The site on 5-hydroxyisourate hydrolase from Mergibacter septicus posed a problem of mixed chemistry. Its strands and loops placed leucines, prolines and aromatic rings beside histidines, hydroxyl groups and basic side chains, so a binder had to cover greasy surface without leaving polar groups buried and unpaired. The structures and binding outcomes described here were all computed, not measured.

Target sequence: MPHLSTHILDLNLGKPAVNVKVELYQQQHDQGWLQLDQQLTNGEGRINRFNLSVPASLKSTLTHCYKLRFYSGEYYSPQFSFYPYIDILFQLDPTQSDYHIPLTLSPFGYSTYRGC

Starting nanobody: QVQLQESGGGLVQAGGSLRLSCAASGTILSTGDVGWYRQAPGKEREFVATILVSGITDYADSVKGRFTISRDNAKNTVYLQMNSLKPEDTAVYYCAVAPMDGGLKMYWGQGTQVTVSS

Structure prediction before any mutation:
């Protein structure tokens, strides 16, 4: 089972973004989304390991496409933020065991990439 | 080690202008998200401006329309142009960078003093 993590930096504070809600979804063949996990970032702005487990009966309905939903708007509230949330879609490569998806946040922009 | 160096601070009269520079060795300032922050005596450090690798910028409400952050990739330098300065802009100004290396660690400069007299 792959190891999936994230790390969020709040550029307005120059500090880790703590208590950001992040949801993990896996795409279904009918283009729907199955929620696999939901966590809050810790005191270092991290979620160290998402739960990617699915019941065996559902595996045939799912693709290899995933998304993370970052609730950045709630995090900045009541300060205005242009993004109510940020969805980042990605595919898992079956030959890789570790995925890290870092995110830098500001109210009007973000940066993300596949980390190490 | 990553070292950032601010310059361009000093004493200026209210209504005046200063341009701060942030320099580093290598390409860290052209390949990372960069911010300017300031700290007045007895106060917490506060956000001033950011420029993302994409070129998107953001500003604190207190400086919008007066300050401009910019990046010169050829010189690996980030600037903060400060116009219409006010006494409440008096602070130590720091640049910081979050490199795109997955760790999202902020690297901070030593700071440069800006003093705005009335």

Numbering is sequential along each chain and follows no antibody scheme. In the starting model, the binder's CDR3 lay against target His7, Leu9, Pro102 and Tyr113, while CDR1, CDR2 and some framework residues covered the region around target Leu11 and Phe108. All substitutions were in the binder.

The first variant combined L52V and L104F, and the predicted verdict was strongly destabilizing for binding. In CDR2, Leu52 had rested on target Gly109 and Tyr110, while CDR3's Leu104 had nestled between two target stretches, His7 to Leu9 and Pro102 to Thr104. With one shortened and the other enlarged, the nanobody could no longer be placed reliably. Either change might have spoiled the fit, and the starting design remained the running best.

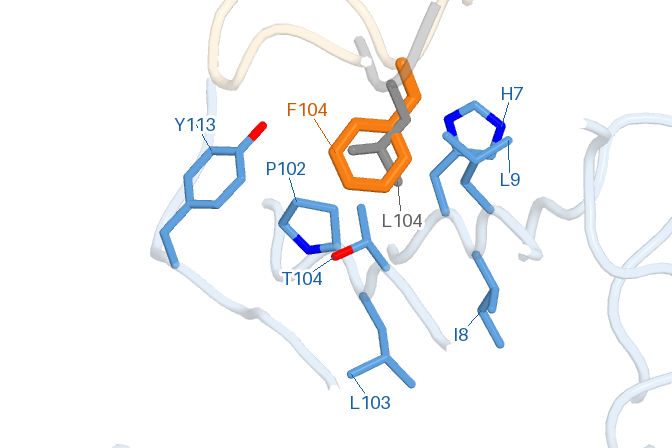
L104F is shown near target His7, Leu9, Pro102 and Thr104, with the old side chain gray, the new one orange and target residues blue. Throughout, dashed lines are the polar contacts of just the one model drawn; the discussion ignores those that don't recur across predictions.

From what the model said, D33Q with I56W likely diminished binding a great deal. Asp33 in CDR1 had hydrogen bonded to target Thr104 and Ser111 and leaned on Leu11, whereas binder Ile56 had only grazed target Phe108. No dependable complex emerged. The longer glutamine may have missed the hydroxyls, although the bulky tryptophan could also have been responsible.

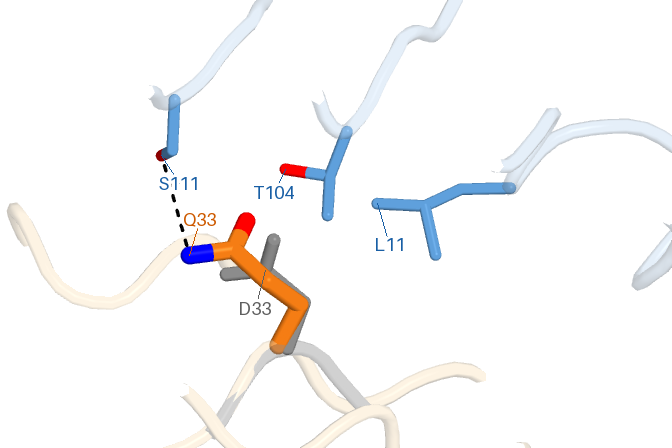
D33Q is shown with target Leu11, Thr104 and Ser111.

T50F with G102L yielded a binder expected to grip less firmly than the running best. Thr50 in CDR2 had touched target Leu11, and the backbone of CDR3's Gly102 had hydrogen bonded to target His100 and Tyr113. Both substitutions added bulk close to the target, so crowding was plausible, but the variant's placement was too uncertain to show it.

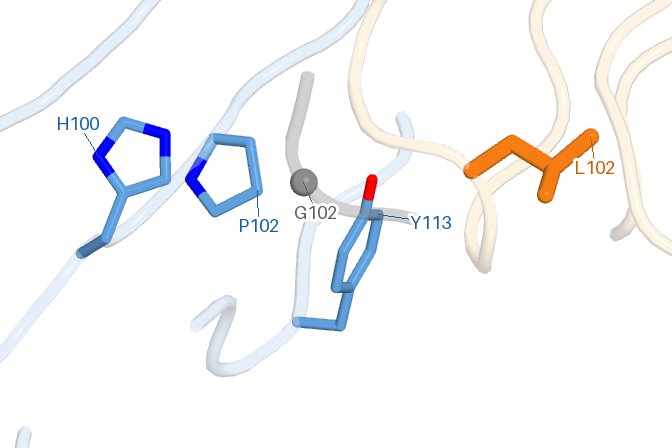
G102L is laid onto the earlier design's pose, beside target His100, Pro102 and Tyr113.

For D33Q with D58Y, predicted affinity was far lower than that of the running best. Binder Asp58 had lain against target Phe108, where a tyrosine might in principle stack, yet no convincing binding mode appeared. Both variants containing D33Q had now fared badly, which cast suspicion on disturbing the bonds to target Thr104 and Ser111 without isolating that effect.

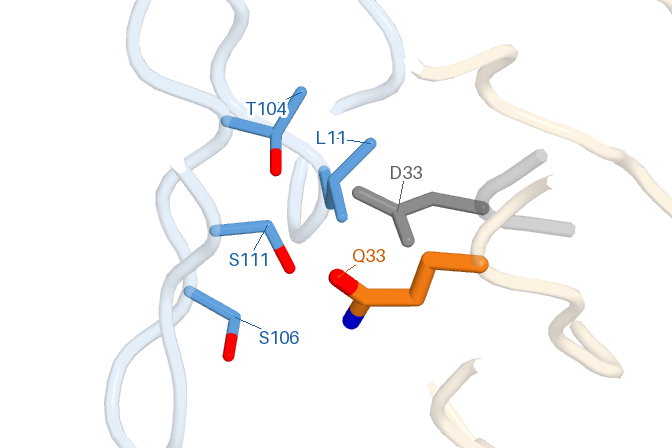
D33Q is shown with target Leu11, Thr104, Ser106 and Ser111.

The G103E variant outperformed the running best in modelled binding. Glycine at this CDR3 position had offered a backbone hydrogen bond to target His7, whereas glutamate formed a salt bridge with target Arg46. The loop's other contacts shifted too: binder Leu104 took over the backbone bond to His7, and binder Met100 reached target Ser111. Meanwhile, binder Asp101, Gly102 and Met106 lost their links to target Tyr113, His100 and Leu9, respectively. The new charge pair apparently outweighed those losses, and G103E was carried forward.

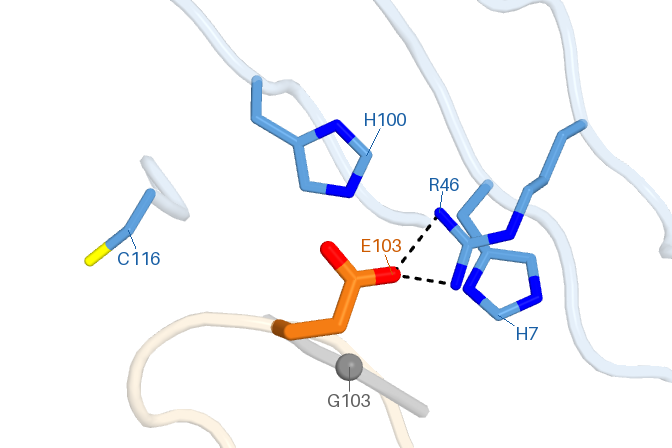
G103E is shown with target His7, Arg46, His100 and Cys116.

For L104T, the computed verdict was destabilizing for binding. Threonine kept the backbone bond to target His7 and still touched His7, Leu9 and Pro102, but it fell short of target Thr104, and binder Met100 slipped off target Ser111. A smaller, more polar side chain probably filled this largely hydrophobic patch less well, so leucine stayed.

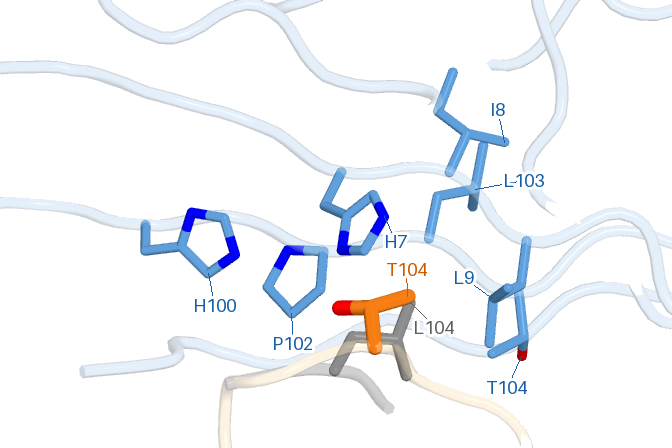
L104T is shown among target His7, Leu9, Pro102 and Thr104.

According to the model, M100V with G102W likely weakened binding severely. Binder Met100 had stretched across target Ser111 and Tyr113, and binder Gly102 had bonded to that same tyrosine through its backbone. The variant had no trustworthy docked arrangement. Valine lacks methionine's reach and tryptophan lacks glycine's backbone freedom, so either could have unsettled the loop.

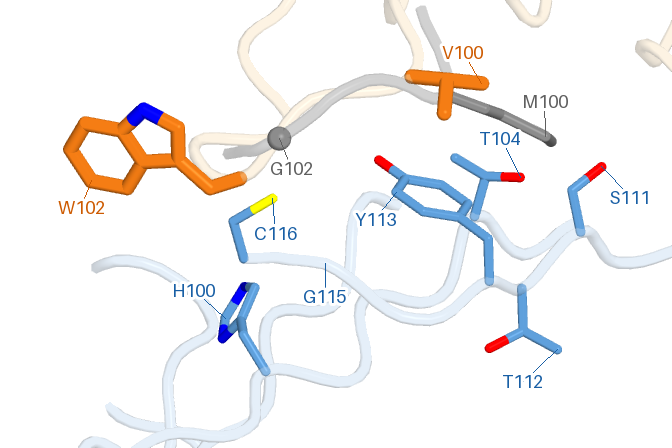
G102W and M100V are shown near target His100, Ser111, Tyr113 and Cys116.

L104Y with M106Q gave a binder predicted to hold the target much less firmly. The substitutions put a large phenol where leucine had fitted between target Leu9 and Pro102, and a polar amide where methionine had covered target Gly14. The new contacts could not be assigned with confidence. As with L104F, an aromatic ring may have been too big, though neither was tried alone.

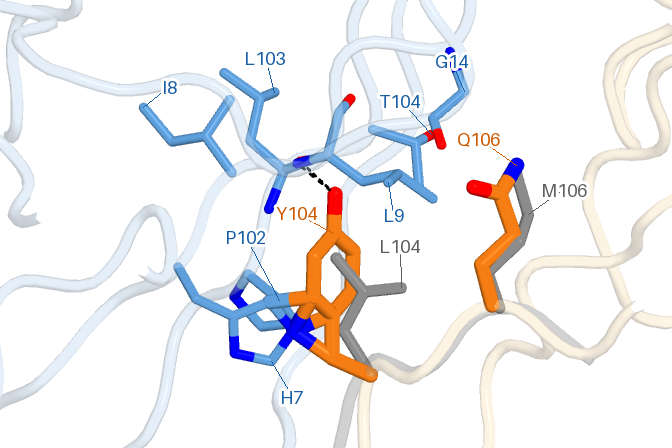
L104Y and M106Q are shown with target His7, Leu9, Gly14 and Pro102.

With D101E and E103D together, computed affinity was higher than that of the running best. Binder Asp103 retained the salt bridge to target Arg46 and added hydrogen bonds to target His7 and His100, suggesting that the shorter side chain placed its carboxylate neatly among them. Binder Glu101 made a backbone bond to target Tyr113, which aspartate had merely brushed, and the backbone of binder Gly102 paired with that of target Cys116. The two substitutions shared the credit, and both were kept.

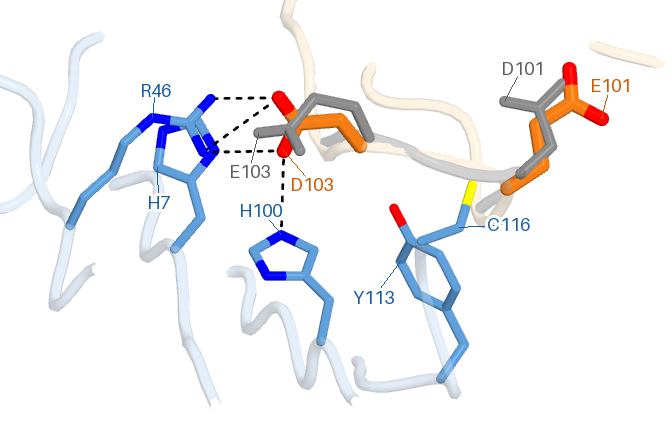
E103D and D101E are shown with target His7, Arg46, His100, Tyr113 and Cys116.

G102L, now on its own, underperformed the running best by a wide margin in predicted binding. The leucine lay against target Cys116 and preserved the backbone bond there, but its bond to target Tyr113 disappeared, as did the one from binder Asp103 to target His7. Glycine presumably allowed a loop shape that was worth more than the added hydrophobic contact.

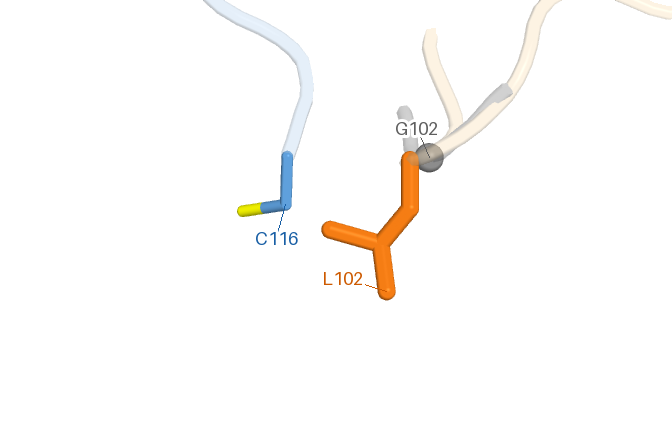
G102L is shown beside target Cys116.

The modelled verdict on D58N with D103E was roughly neutral for binding. Binder Asn58 traded contact with target Phe108 for a hydrogen bond to target Asn12. Binder Glu103 held target Arg46 but released both histidines, and the neighbouring backbone bonds from Glu101 to target Tyr113 and Gly102 to target Cys116 vanished. The new bond may have offset these losses, or they may have mattered little. The running best was unchanged.

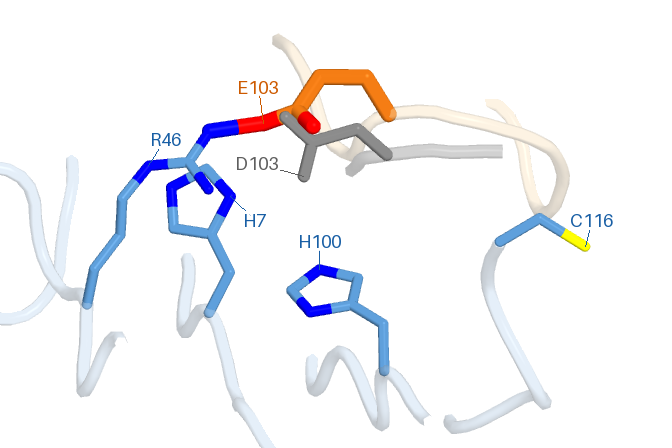
D103E is shown with target His7, Arg46, His100 and Cys116.

Going by the model, P99I with E101D likely reduced binding. Binder Pro99 had only skimmed target Tyr113, and neither new residue made lasting contact. The backbone bonds to Tyr113 from binder positions 101 and 102 were both lost, while binder Met100 moved from target Ser111 to Pro102. Proline may have been bracing CDR3, but its role could not be separated from the reversion at 101.

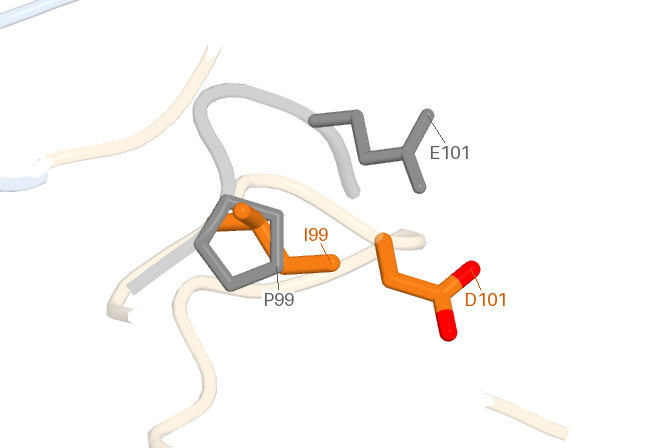
E101D and P99I are shown with the old binder laid onto the new pose and no target residue near enough to draw.

A98Y with K105L produced a binder expected to grip far less firmly. Both original CDR3 residues had been at the fringe of target Leu9. Binder Tyr98 now pressed on target Leu9 and Leu11, while binder Leu105 found no steady partner. Binder Asp33 lost its contact with Leu11, and binder Glu101 and Gly102 lost backbone bonds to target Tyr113 and Cys116, respectively. The ring may have gained its place by displacing its neighbours.

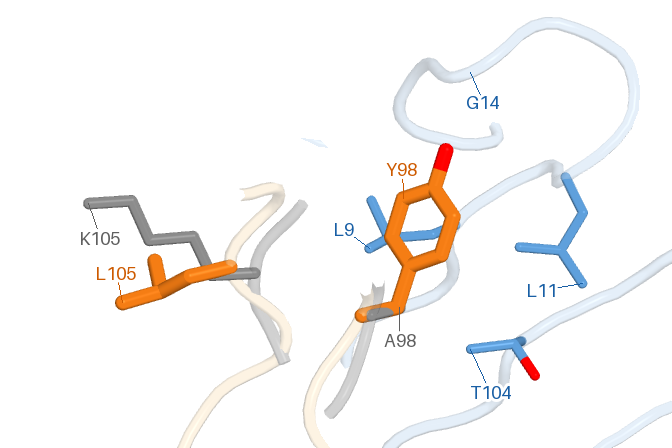
A98Y and K105L are shown with target Leu9, Leu11, Gly14 and Thr104.

The variant carrying I56T and T57I had a higher predicted affinity than the running best. In CDR2, Thr56 lightly touched target Phe108 and Gly109, and position 57 made no persistent contact before or after. Binder Leu52 did gain contact with target Leu11, perhaps through a small adjustment of the loop, but the contacts did not really explain the improvement. Both substitutions joined the running best.

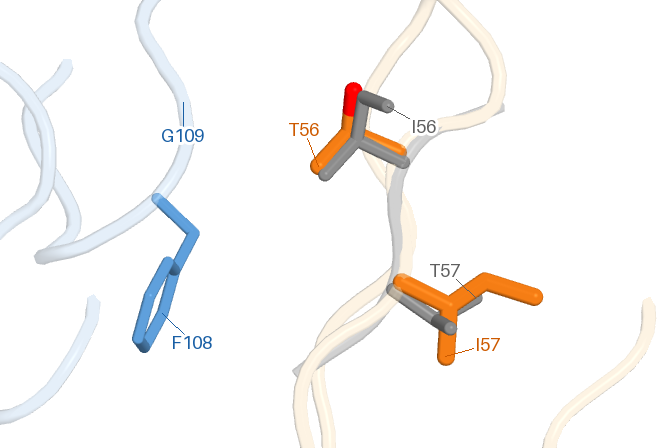
I56T and T57I are shown near target Phe108 and Gly109.

D33L with A98N fell far behind the running best in computed binding, and no reliable pose was found. A leucine side chain could not replace aspartate's hydrogen bonds to target Thr104 and Ser111. Asparagine also brought polar bulk to where alanine had just reached target Leu9 and Thr104, so the blame could lie with either.

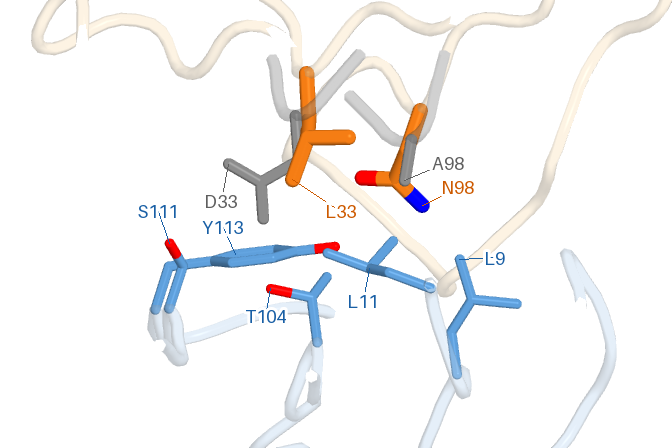
D33L and A98N are shown with target Leu9, Leu11, Thr104 and Ser111.

For L52N, the prediction was destabilizing for binding. Leucine had lain against target Leu11, Gly109 and Tyr110, whereas asparagine made only glancing contact with target Gly109 to Ser111. Binder Thr50 picked up target Leu11 and a hydrogen bond to Asn12, and binder Thr56 settled on target Phe108, but these apparently did not make up for the lost nonpolar packing.

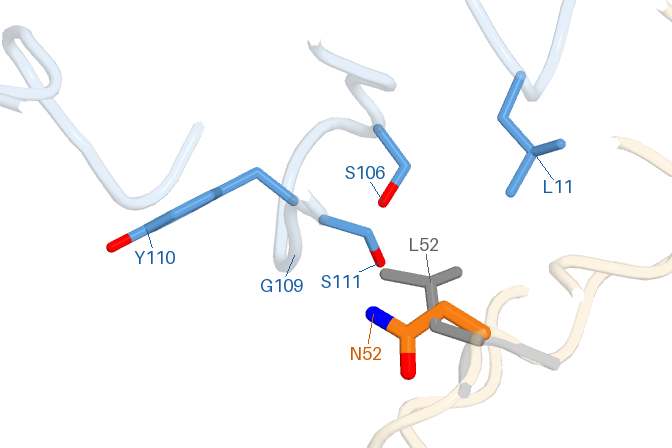
L52N is shown with target Leu11, Gly109, Tyr110 and Ser111.

The model indicated that L104S likely diminished binding. Serine hydrogen bonded to target His7 and still met Pro102, but gave up leucine's packing against target His7, Leu9 and Thr104. Binder Asp103 also lost its bond to His7. Together with L104T, this suggested that the position needed more hydrocarbon than a small alcohol could supply.

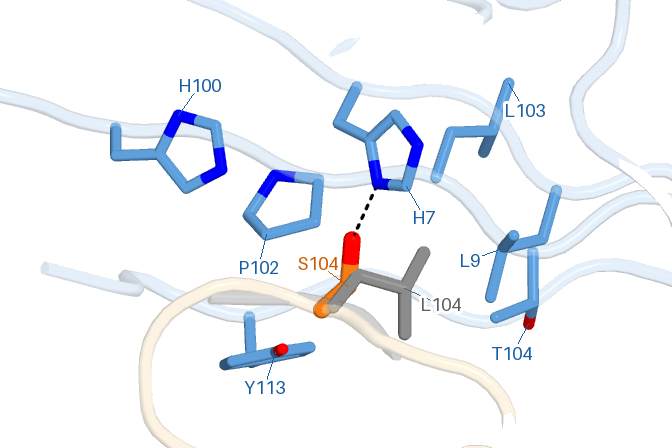
L104S is shown among target His7, Leu9, Pro102 and Thr104.

V53Y with L104I yielded a binder predicted to hold on less firmly than the running best. Binder position 53 stayed at the edge of target Ser111. Isoleucine kept target Leu9, Pro102 and Thr104 and added Leu103 and Tyr113, but lost both the packing and the backbone bond to target His7. Binder Asp103 now leaned on that histidine, and binder Leu52 left target Leu11. Side-chain shape may therefore have mattered at 104, although the tyrosine could have contributed.

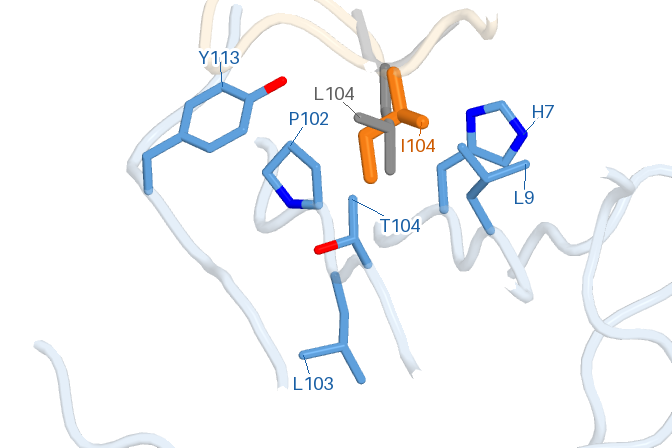
L104I is shown with target His7, Leu9, Pro102, Leu103, Thor104 and Tyr113.

The best design overall carried I56T, T57I, D101E and G103D, the last reached by way of glutamate. It was predicted to bind far better than the starting nanobody, with a confidently modelled interface.

Final sequence: QVQLQESGGGLVQAGGSLRLSCAASGTILSTGDVGWYRQAPGKEREFVATILVSGTIDYADSVKGRFTISRDNAKNTVYLQMNSLKPEDTAVYYCAVAPMEGDLKMYWGQGTQVTVSS

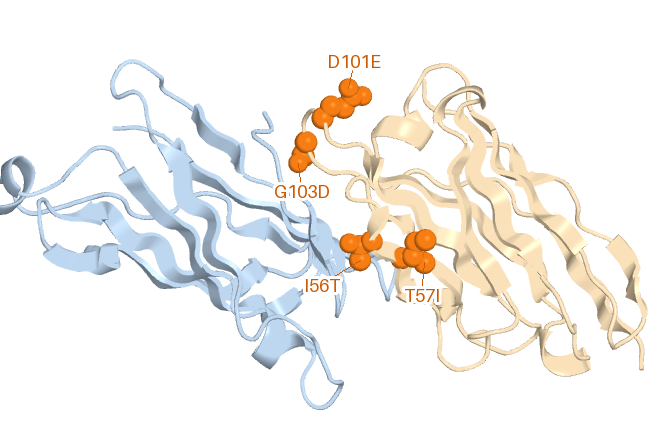
The whole final complex is shown with the target pale blue, the binder pale orange and the side chains that differ from the start as orange spheres.

For this target, the predictions favored an acidic residue at binder position 103, facing target Arg46, next to a leucine at 104 that covered target His7, Leu9, Pro102 and Thr104. Aspartate at 103 also engaged the nearby histidines, although glutamate did about as well when paired with D58N. Single substitutions further supported keeping binder Gly102, whose backbone met target Tyr113, and the nonpolar binder Leu52 against target Leu11 and Tyr110.

Evidence from paired substitutions favored binder Asp33 opposite the hydroxyls of target Thr104 and Ser111, a small Ala98, and the Pro99, Met100 and Glu101 stretch of CDR3. Binder Thr56 and Ile57 were favored together despite little direct contact. Framework residues Tyr37, Phe47 and Trp108 covered the target's Leu11 to Gly14 stretch but were never varied. The predictions argued against small polar residues at binder position 104, asparagine at 52 and bulk at 102, and more tentatively against aromatic rings at 98 or 104 and removing the carboxylate at 33.